The surface covered by this nanobody was a patchwork of strands, loops and parts of helices on a TfoX N-terminal domain-containing protein from an unclassified Chloroflexota bacterium. It offered exposed backbone, nonpolar side chains and a few charges. All structures and binding effects described here were predicted by computation, and none was measured.

Target sequence, possibly one domain of the protein: MPYNLNLAQRIREILGVRSGLIEKKMFGGVGFLINGNMSCGVLGNDLIVRVGPDRNVSALSQAFAMPFLAPGGKPMAGWVLVALEGLQNDQDLQRWVEQGNEYAQSLPEKK

Starting nanobody: QVQLVESGGGLVQPGRSLRLSCAASGYTVSTYSQAWYRQAPGKQRELVASIYSVGLTGYADSVKGRFTISRDNGKNTVYLQMNSLKPEDTAVYYCNVFGNAYWGQGTQVTVSS

Residues are numbered sequentially along each chain, without an antibody numbering scheme. The nanobody's CDR1 loop lay by target N45 and D46, its CDR2 by F27, L43 and F68, and its CDR3 along the stretch from L60 to A65. Each mutant was made from, and compared with, the incumbent, the best design up to that point.

## Mutant 1: Y32R

Binder Y32, in CDR1, had no steady contact with the target. With arginine in its place, predicted binding was improved. R32 lay against target E85 and formed a salt bridge with it, while binder D61 gained contact with target K74. A long, positive side chain probably suited this spot because it could reach an acid that tyrosine had left unused. Y32R was carried forward.

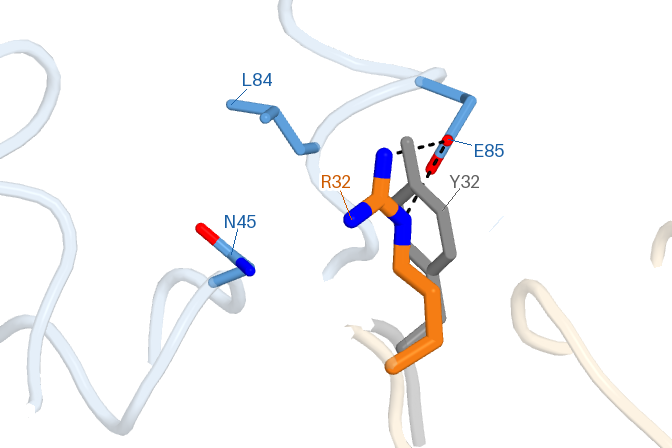
Y32R near target N45, L84 and E85, with the old side chain gray, the new one orange and target residues blue. These views use one predicted model apiece and draw its polar contacts as dashes; the text counts only contacts that most of the models share.

## Mutant 2: Y59S

The ring of Y59, in CDR2, only grazed target L69, G73 and K74. Cutting it back to serine left predicted binding essentially unchanged. S59 still brushed L69 and G73, so the ring had apparently contributed little. The incumbent kept its tyrosine.

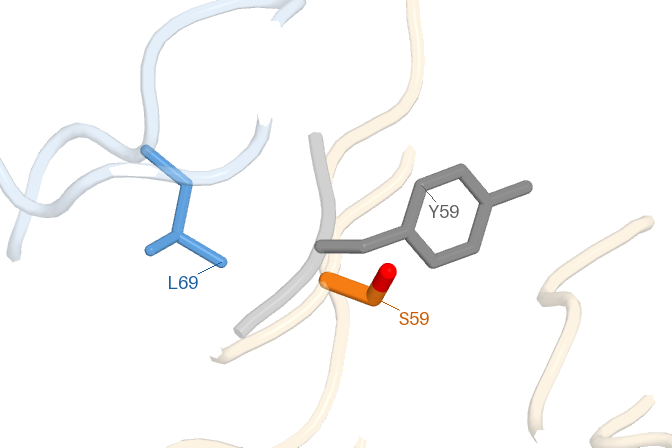
Y59S beside target L69.

## Mutant 3: G58D

Binder G58, in CDR2, made glancing contact with target L69 and A70. The aspartate mutant came out behind in the prediction and was dropped. D58 packed against L69 and binder V54 against target L43, but framework K64 lost its hydrogen bond to the backbone of target G72. A carboxylate is a poor partner for leucine, and the added bulk may have shifted the fit.

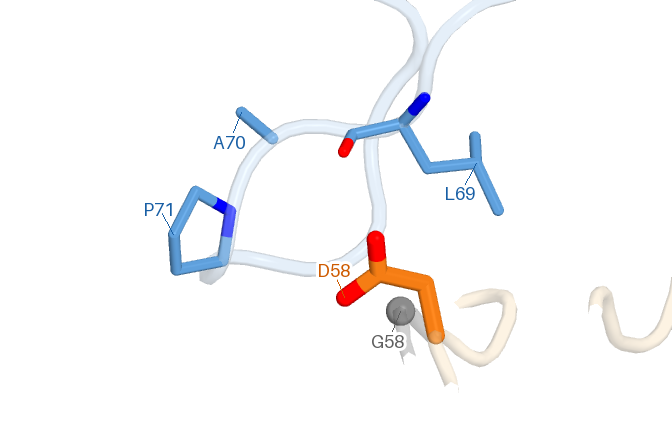
G58D with target L69, A70 and P71.

## Mutant 4: A101M

In CDR3, the small side chain of A101 rested on target F64. Methionine here was predicted to be advantageous. M101 kept that contact and extended to target A63, suggesting that a longer, flexible chain covered more of this nonpolar patch. The change joined R32 in the incumbent.

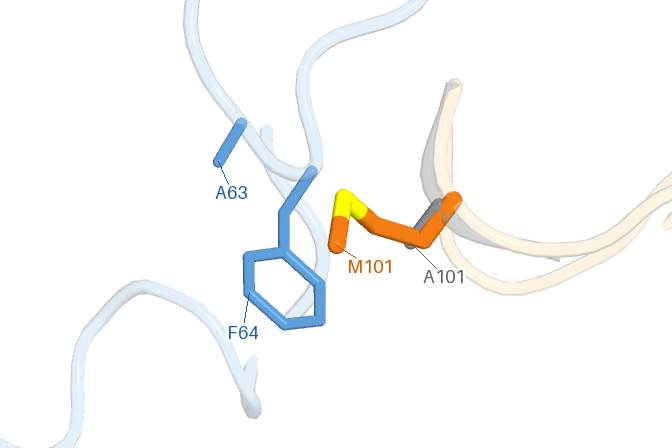
A101M against target A63 and F64.

## Mutant 5: M101L

Leucine next replaced binder M101, which spanned target A63 and F64. Predicted affinity fell. L101 held on to F64 but, like the original alanine, did not pack against A63. Nonpolar character alone therefore seemed insufficient, and the reach of an unbranched chain probably mattered. Methionine stayed.

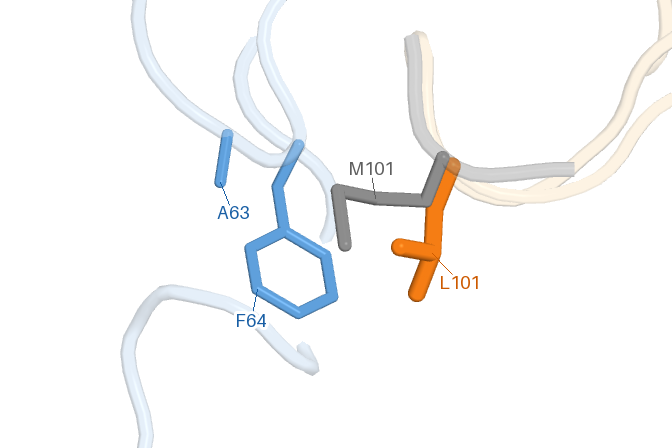
M101L with target A63 and F64.

## Mutant 6: S33R, F98D and G99L

Binder S33 had hydrogen-bonded to target D46, F98 had packed against F64 and E85, and G99 had skimmed F64, A65, M66 and A83. Together, the three changes were predicted to be severely damaging, and the mutant could not be placed reliably on the target. Crowding at 33 or 99, or an acid near target E85, were plausible causes that could not be separated. None of the changes was kept.

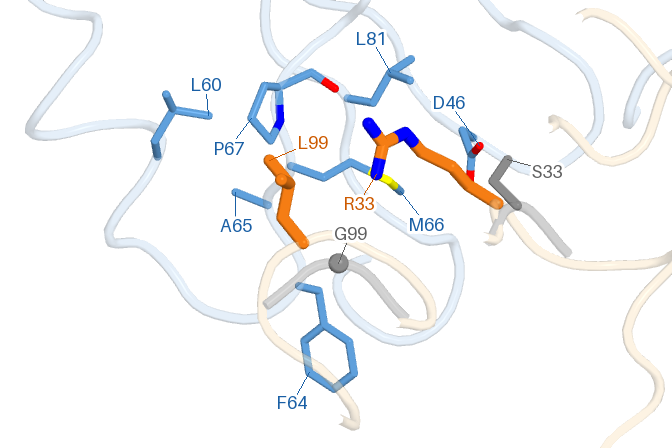
G99L and S33R, with the mutant laid onto the earlier design's pose, near target D46, L60, F64 to P67 and L81.

## Mutant 7: L56F

Binder L56, in CDR2, leaned on target F27. Phenylalanine was predicted to be tolerated, with no clear gain. The ring touched target L43 and P71 as well as F27, but the wider contact did not translate into a better outcome. Leucine remained.

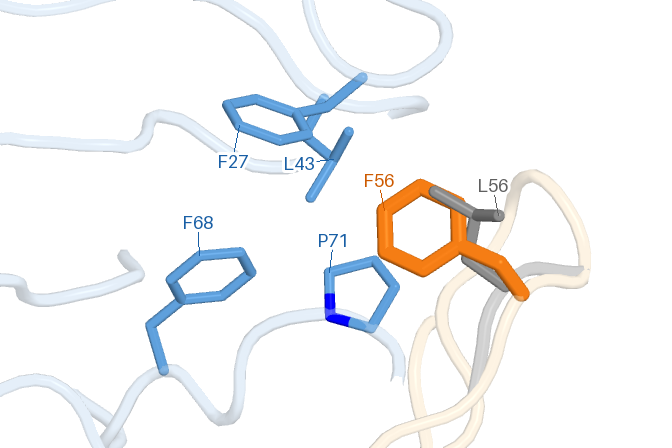
L56F among target F27, L43, F68 and P71.

## Mutant 8: G99K

This time binder G99, lightly touching target F64, A65, M66 and A83, was changed alone. Lysine sharply reduced predicted binding. K99 hydrogen-bonded to the backbone of target L60, paired its own backbone with F64, and packed on A65 and M66. Its neighbor N100, however, lost its packing on target A63, its bond to the F64 backbone and its backbone pairing with A65. A side chain at 99 seemed to displace a more valuable arrangement, and glycine was retained.

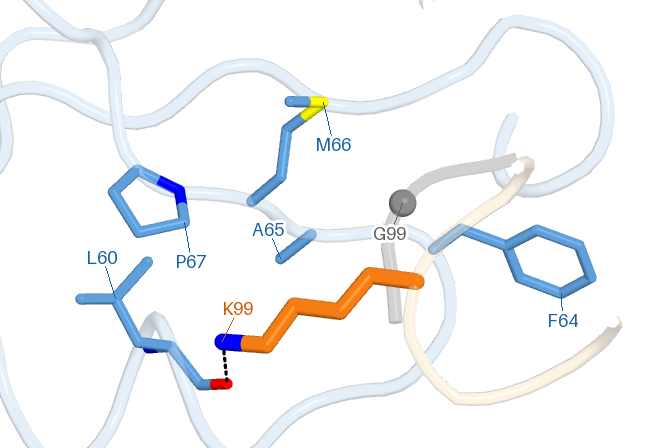
G99K alongside target L60, F64, A65, M66 and P67.

## Mutant 9: Y52M

Binder Y52, in CDR2, nestled against target L43, F68 and L81 and hydrogen-bonded to the backbone of L69. With methionine, the design fell behind in the prediction. M52 preserved the nonpolar contacts but lacked the hydrogen bond. The site probably rewarded tyrosine for offering both a ring for packing and a hydroxyl for the backbone, and Y52 stayed.

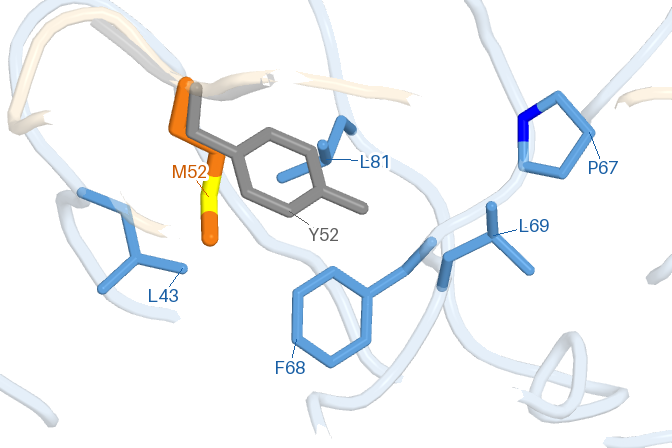
Y52M with target L43, P67, F68, L69 and L81.

## Mutant 10: T57K, G58D and M101D

Binder T57 had barely met target P71, G58 had grazed L69 and A70, and M101 had covered A63 and F64. Predicted affinity fell steeply when all three became charged, and no dependable complex emerged. G58D had already been unfavorable alone, and aspartate at 101 would presumably suit the nonpolar patch poorly, but the share of each change was unknown. The incumbent stood.

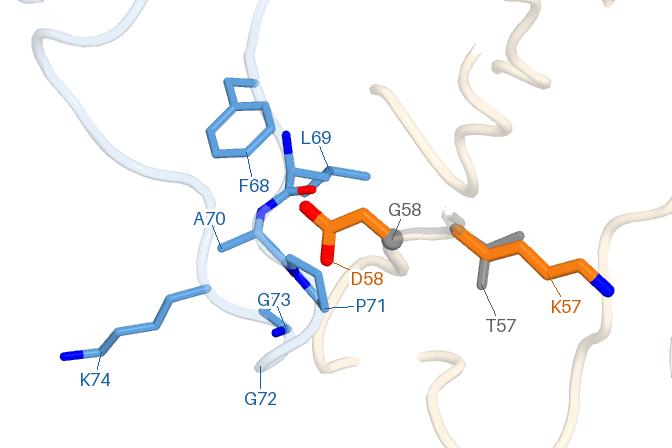
G58D and T57K, with the mutant laid onto the earlier design's pose, beside target residues F68 to K74.

## Mutant 11: N100F

Binder N100, in CDR3, hydrogen-bonded to the backbone of target L60, Q62 and F64, packed on A63, and paired its own backbone with A65. Phenylalanine came out far behind in the prediction. F100 made none of those contacts and merely brushed target E85. The interface also rearranged: binder L47 gained target M66, F98 traded E85 for D46 and M66, and M101 lost A63. The small amide had probably anchored CDR3 through bonds that a phenyl ring cannot make. N100 was kept.

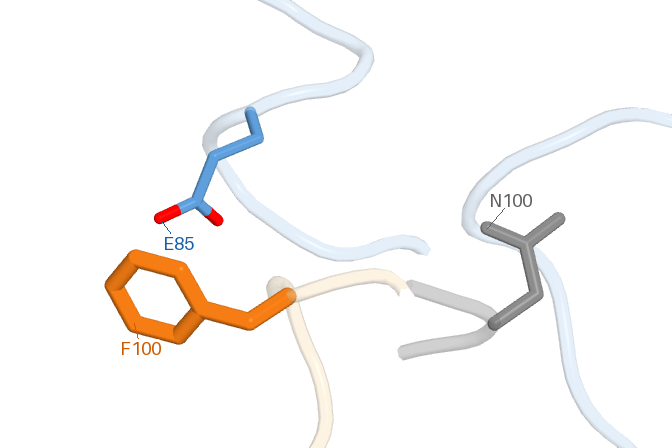
N100F and target E85, with the old binder laid onto the new pose.

## Mutant 12: T57N, Y59G and G99V

All three binder residues had only marginal contacts: T57 with target P71, Y59 with L69 and G73, and G99 with F64, A65, M66 and A83. Predicted binding was greatly reduced, and the mutant was discarded. N57 and G59 remained peripheral, whereas V99 paired with the backbone of target F64 and packed on F64, A65 and M66. Binder N100 lost its bonds to target L60 and F64 and its contact with A63. The resemblance to G99K cast suspicion on the valine, although it was not tested alone.

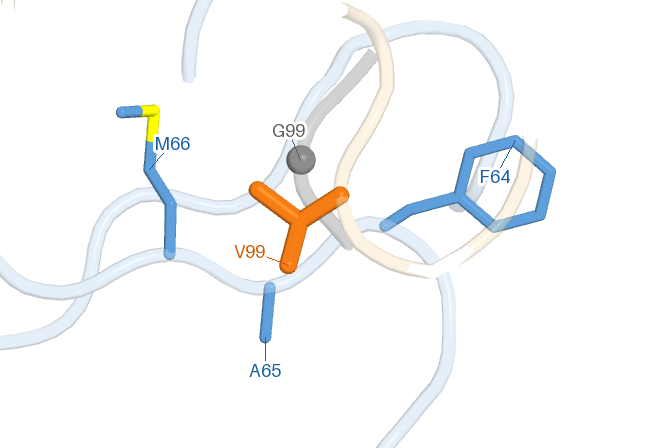
G99V against target F64, A65 and M66.

## Mutant 13: Y52N, L56W and N100Y

Binder Y52 had engaged target L43, F68, L81 and L69, L56 had rested on F27, and N100 had gripped the backbone between L60 and A65. The combination was predicted to be damaging and was not kept. N52 scarcely reached L43, while W56 spread over F27, L43, F68 and P71. Y100 packed on L60 and P67 and made backbone pairings with A63 and A65, but lacked asparagine's other hydrogen bonds.

Elsewhere, binder S33 met target M66, L47 met P75, and T57 paired with the backbone of G72. These gains may have softened the losses at 52 and 100 without making up for them.

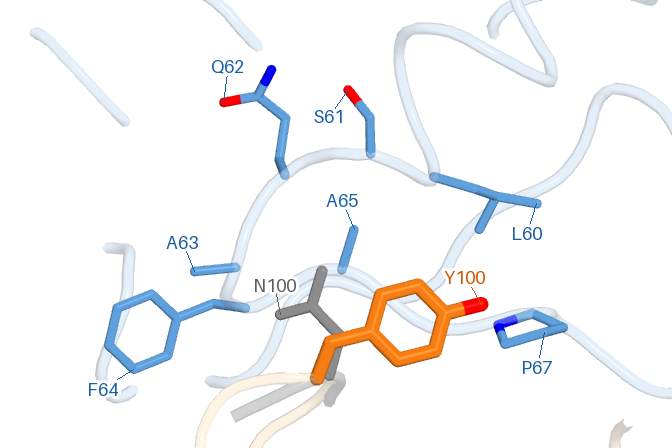
N100Y beside target residues L60 to A65 and P67.

## Mutant 14: S50D, Y52R and N100R

Binder S50 had just touched target L69, Y52 had packed on L43, F68 and L81, and N100 had bonded to the backbone between L60 and A65. This mutant trailed the incumbent by a wide margin in the prediction, and its position on the target was uncertain. Losing Y52 and N100 together was a likely cause, since each had been costly to replace alone, though the new charges may have added to the harm. The changes were set aside.

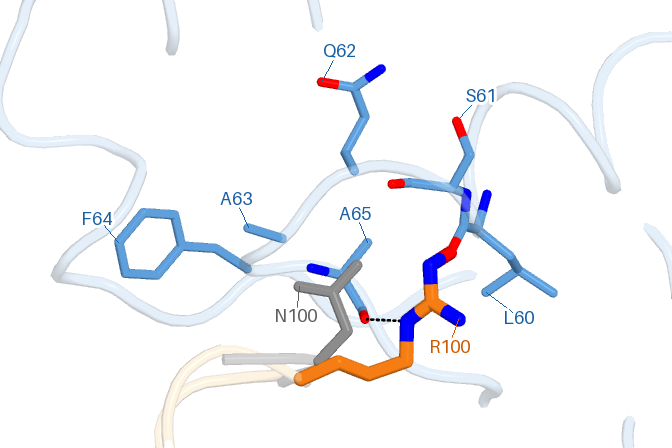
N100R with target residues L60 to A65.

## Mutant 15: Y52R, F98G and N100R

The same arginines were combined with the removal of binder F98's ring, which had lain on target F64 and E85. Predicted binding was again drastically reduced, and no convincing binding mode was found. Because the previous mutant had fared similarly with F98 intact, this one revealed little about the ring itself. The incumbent was retained.

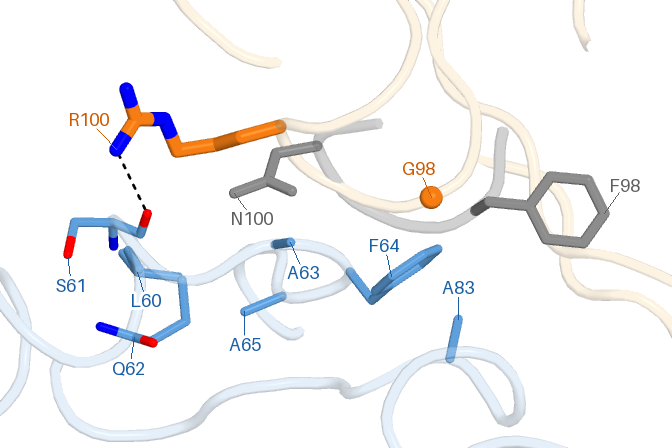
N100R and F98G near target residues L60 to A65 and A83.

## Mutant 16: L56I

Binder L56, in contact with target F27, was exchanged for its isomer isoleucine. Predicted affinity hardly moved. I56 also packed on F27, and together with L56F this suggested a site indifferent to the exact shape of a nonpolar side chain. Leucine was left in place.

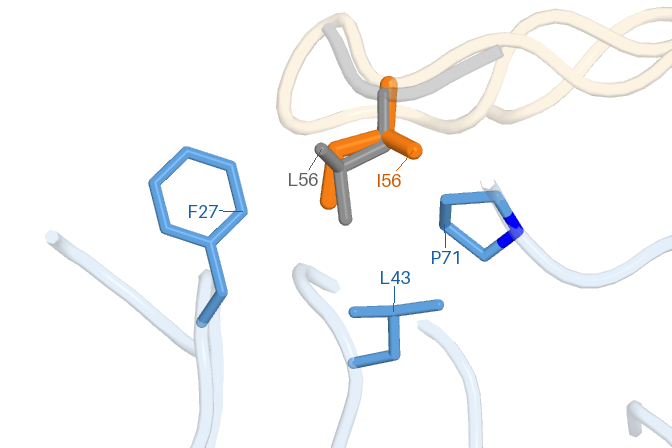
L56I near target F27, L43 and P71.

## Mutant 17: T31D, V54N and Y59M

Binder T31 had hydrogen-bonded through its backbone to target N45, V54 had packed on G28, and Y59 had grazed L69 and G73. The triple mutant came out ahead in the prediction and became the incumbent. D31 kept the bond to N45, N54 gave up the packing on G28 for a hydrogen bond to the backbone of F27, and M59 formed a backbone-to-backbone bond with G73. These new bonds to the target's loops may explain the gain, but no single change could be credited.

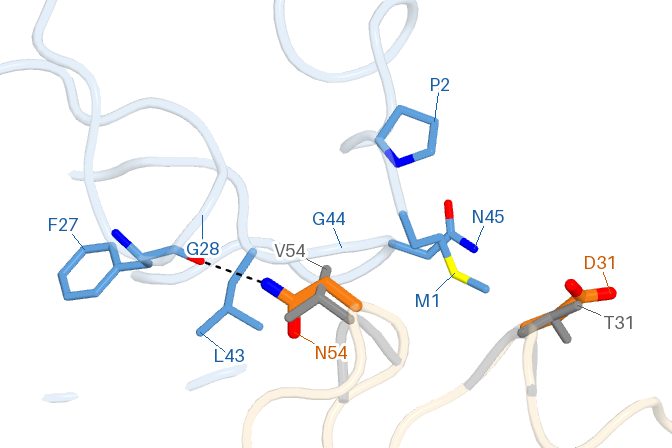
V54N and T31D with target M1, P2, F27, G28, L43, G44 and N45.

## Mutant 18: R32K, S53W and N100V

Binder R32 had formed the salt bridge with target E85, S53 had bonded to the backbone of N45, and N100 had held the stretch from L60 to A65. Predicted affinity dropped heavily, leaving no trustworthy model of the complex, and the mutant was rejected. Lysine preserved the charge, so the bulk of tryptophan and the loss of the amide at 100 were the likelier causes, though neither was isolated here.

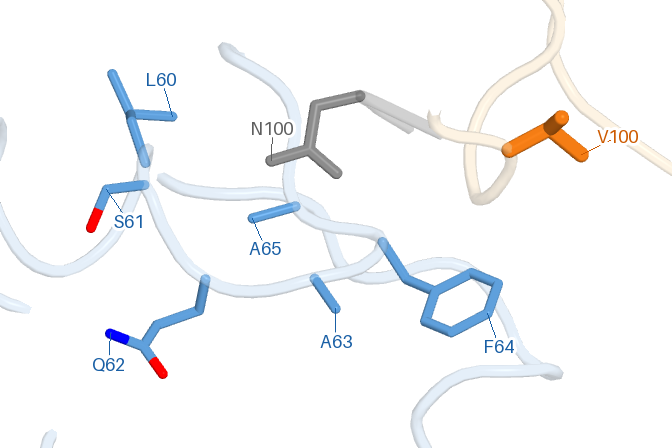
N100V, with the mutant laid onto the earlier design's pose, beside target residues L60 to A65.

## Mutant 19: T57I

Binder T57, in CDR2, had only a faint contact with target P71. Isoleucine made no appreciable difference to predicted binding. I57 brushed P71 just as lightly, probably lying too far out for its greater hydrophobicity to count. Threonine stayed.

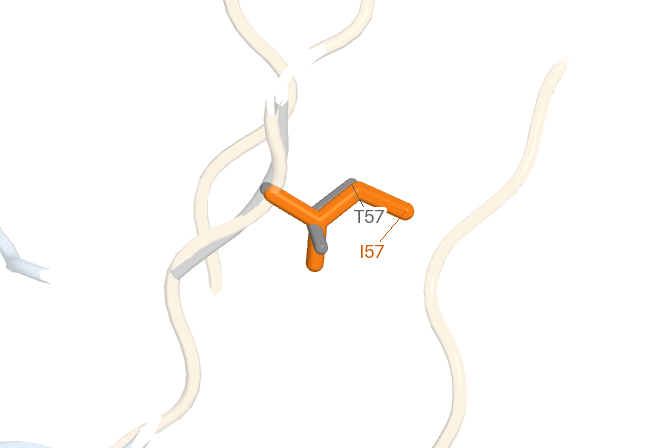
T57I, with no target residue close enough to be drawn.

## What the target wanted

The best design was mutant 17, which carried T31D, Y32R, V54N, Y59M and A101M and came out far ahead of the starting nanobody in the prediction, with a confidently modelled interface.

Final nanobody: QVQLVESGGGLVQPGRSLRLSCAASGYTVSDRSQAWYRQAPGKQRELVASIYSNGLTGMADSVKGRFTISRDNGKNTVYLQMNSLKPEDTAVYYCNVFGNMYWGQGTQVTVSS

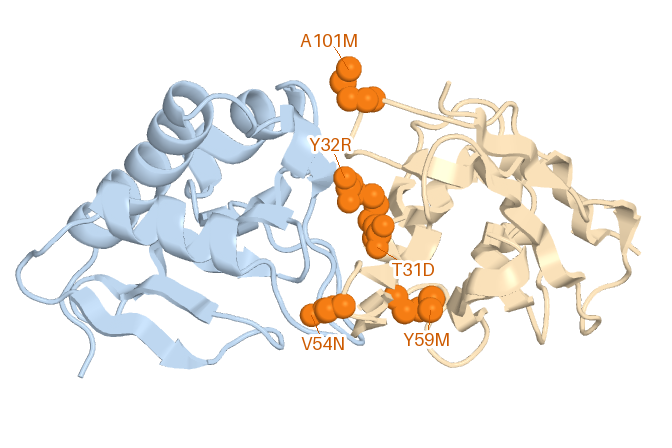
The whole final complex, with the target pale blue, the binder pale orange and side chains that differ from the start as orange spheres.

The predictions favored a binder that satisfied the target's exposed backbone while covering the nonpolar patches beside it. In CDR3, that meant asparagine at 100 to bond along target L60 to A65, glycine at 99 apparently to leave it room, and a long, unbranched methionine at 101 over A63 and F64. In CDR2, they favored tyrosine at 52, packed on target L43, F68 and L81 and bonded to L69. In CDR1, they favored arginine at 32, opposite target E85.

Binder D31, N54 and M59 were favored as a set. S33, S53 and F98 supplied further contacts but were never changed alone, and framework L47 and K64 were never changed at all. Position 56 accepted several nonpolar shapes, and 57 and 59 tolerated single changes.

The predictions argued against a side chain at binder position 99, aspartate at 58, and giving up the hydrogen bonds of Y52 or N100. New contacts generally did not pay when they came at the cost of established bonds to the target's backbone.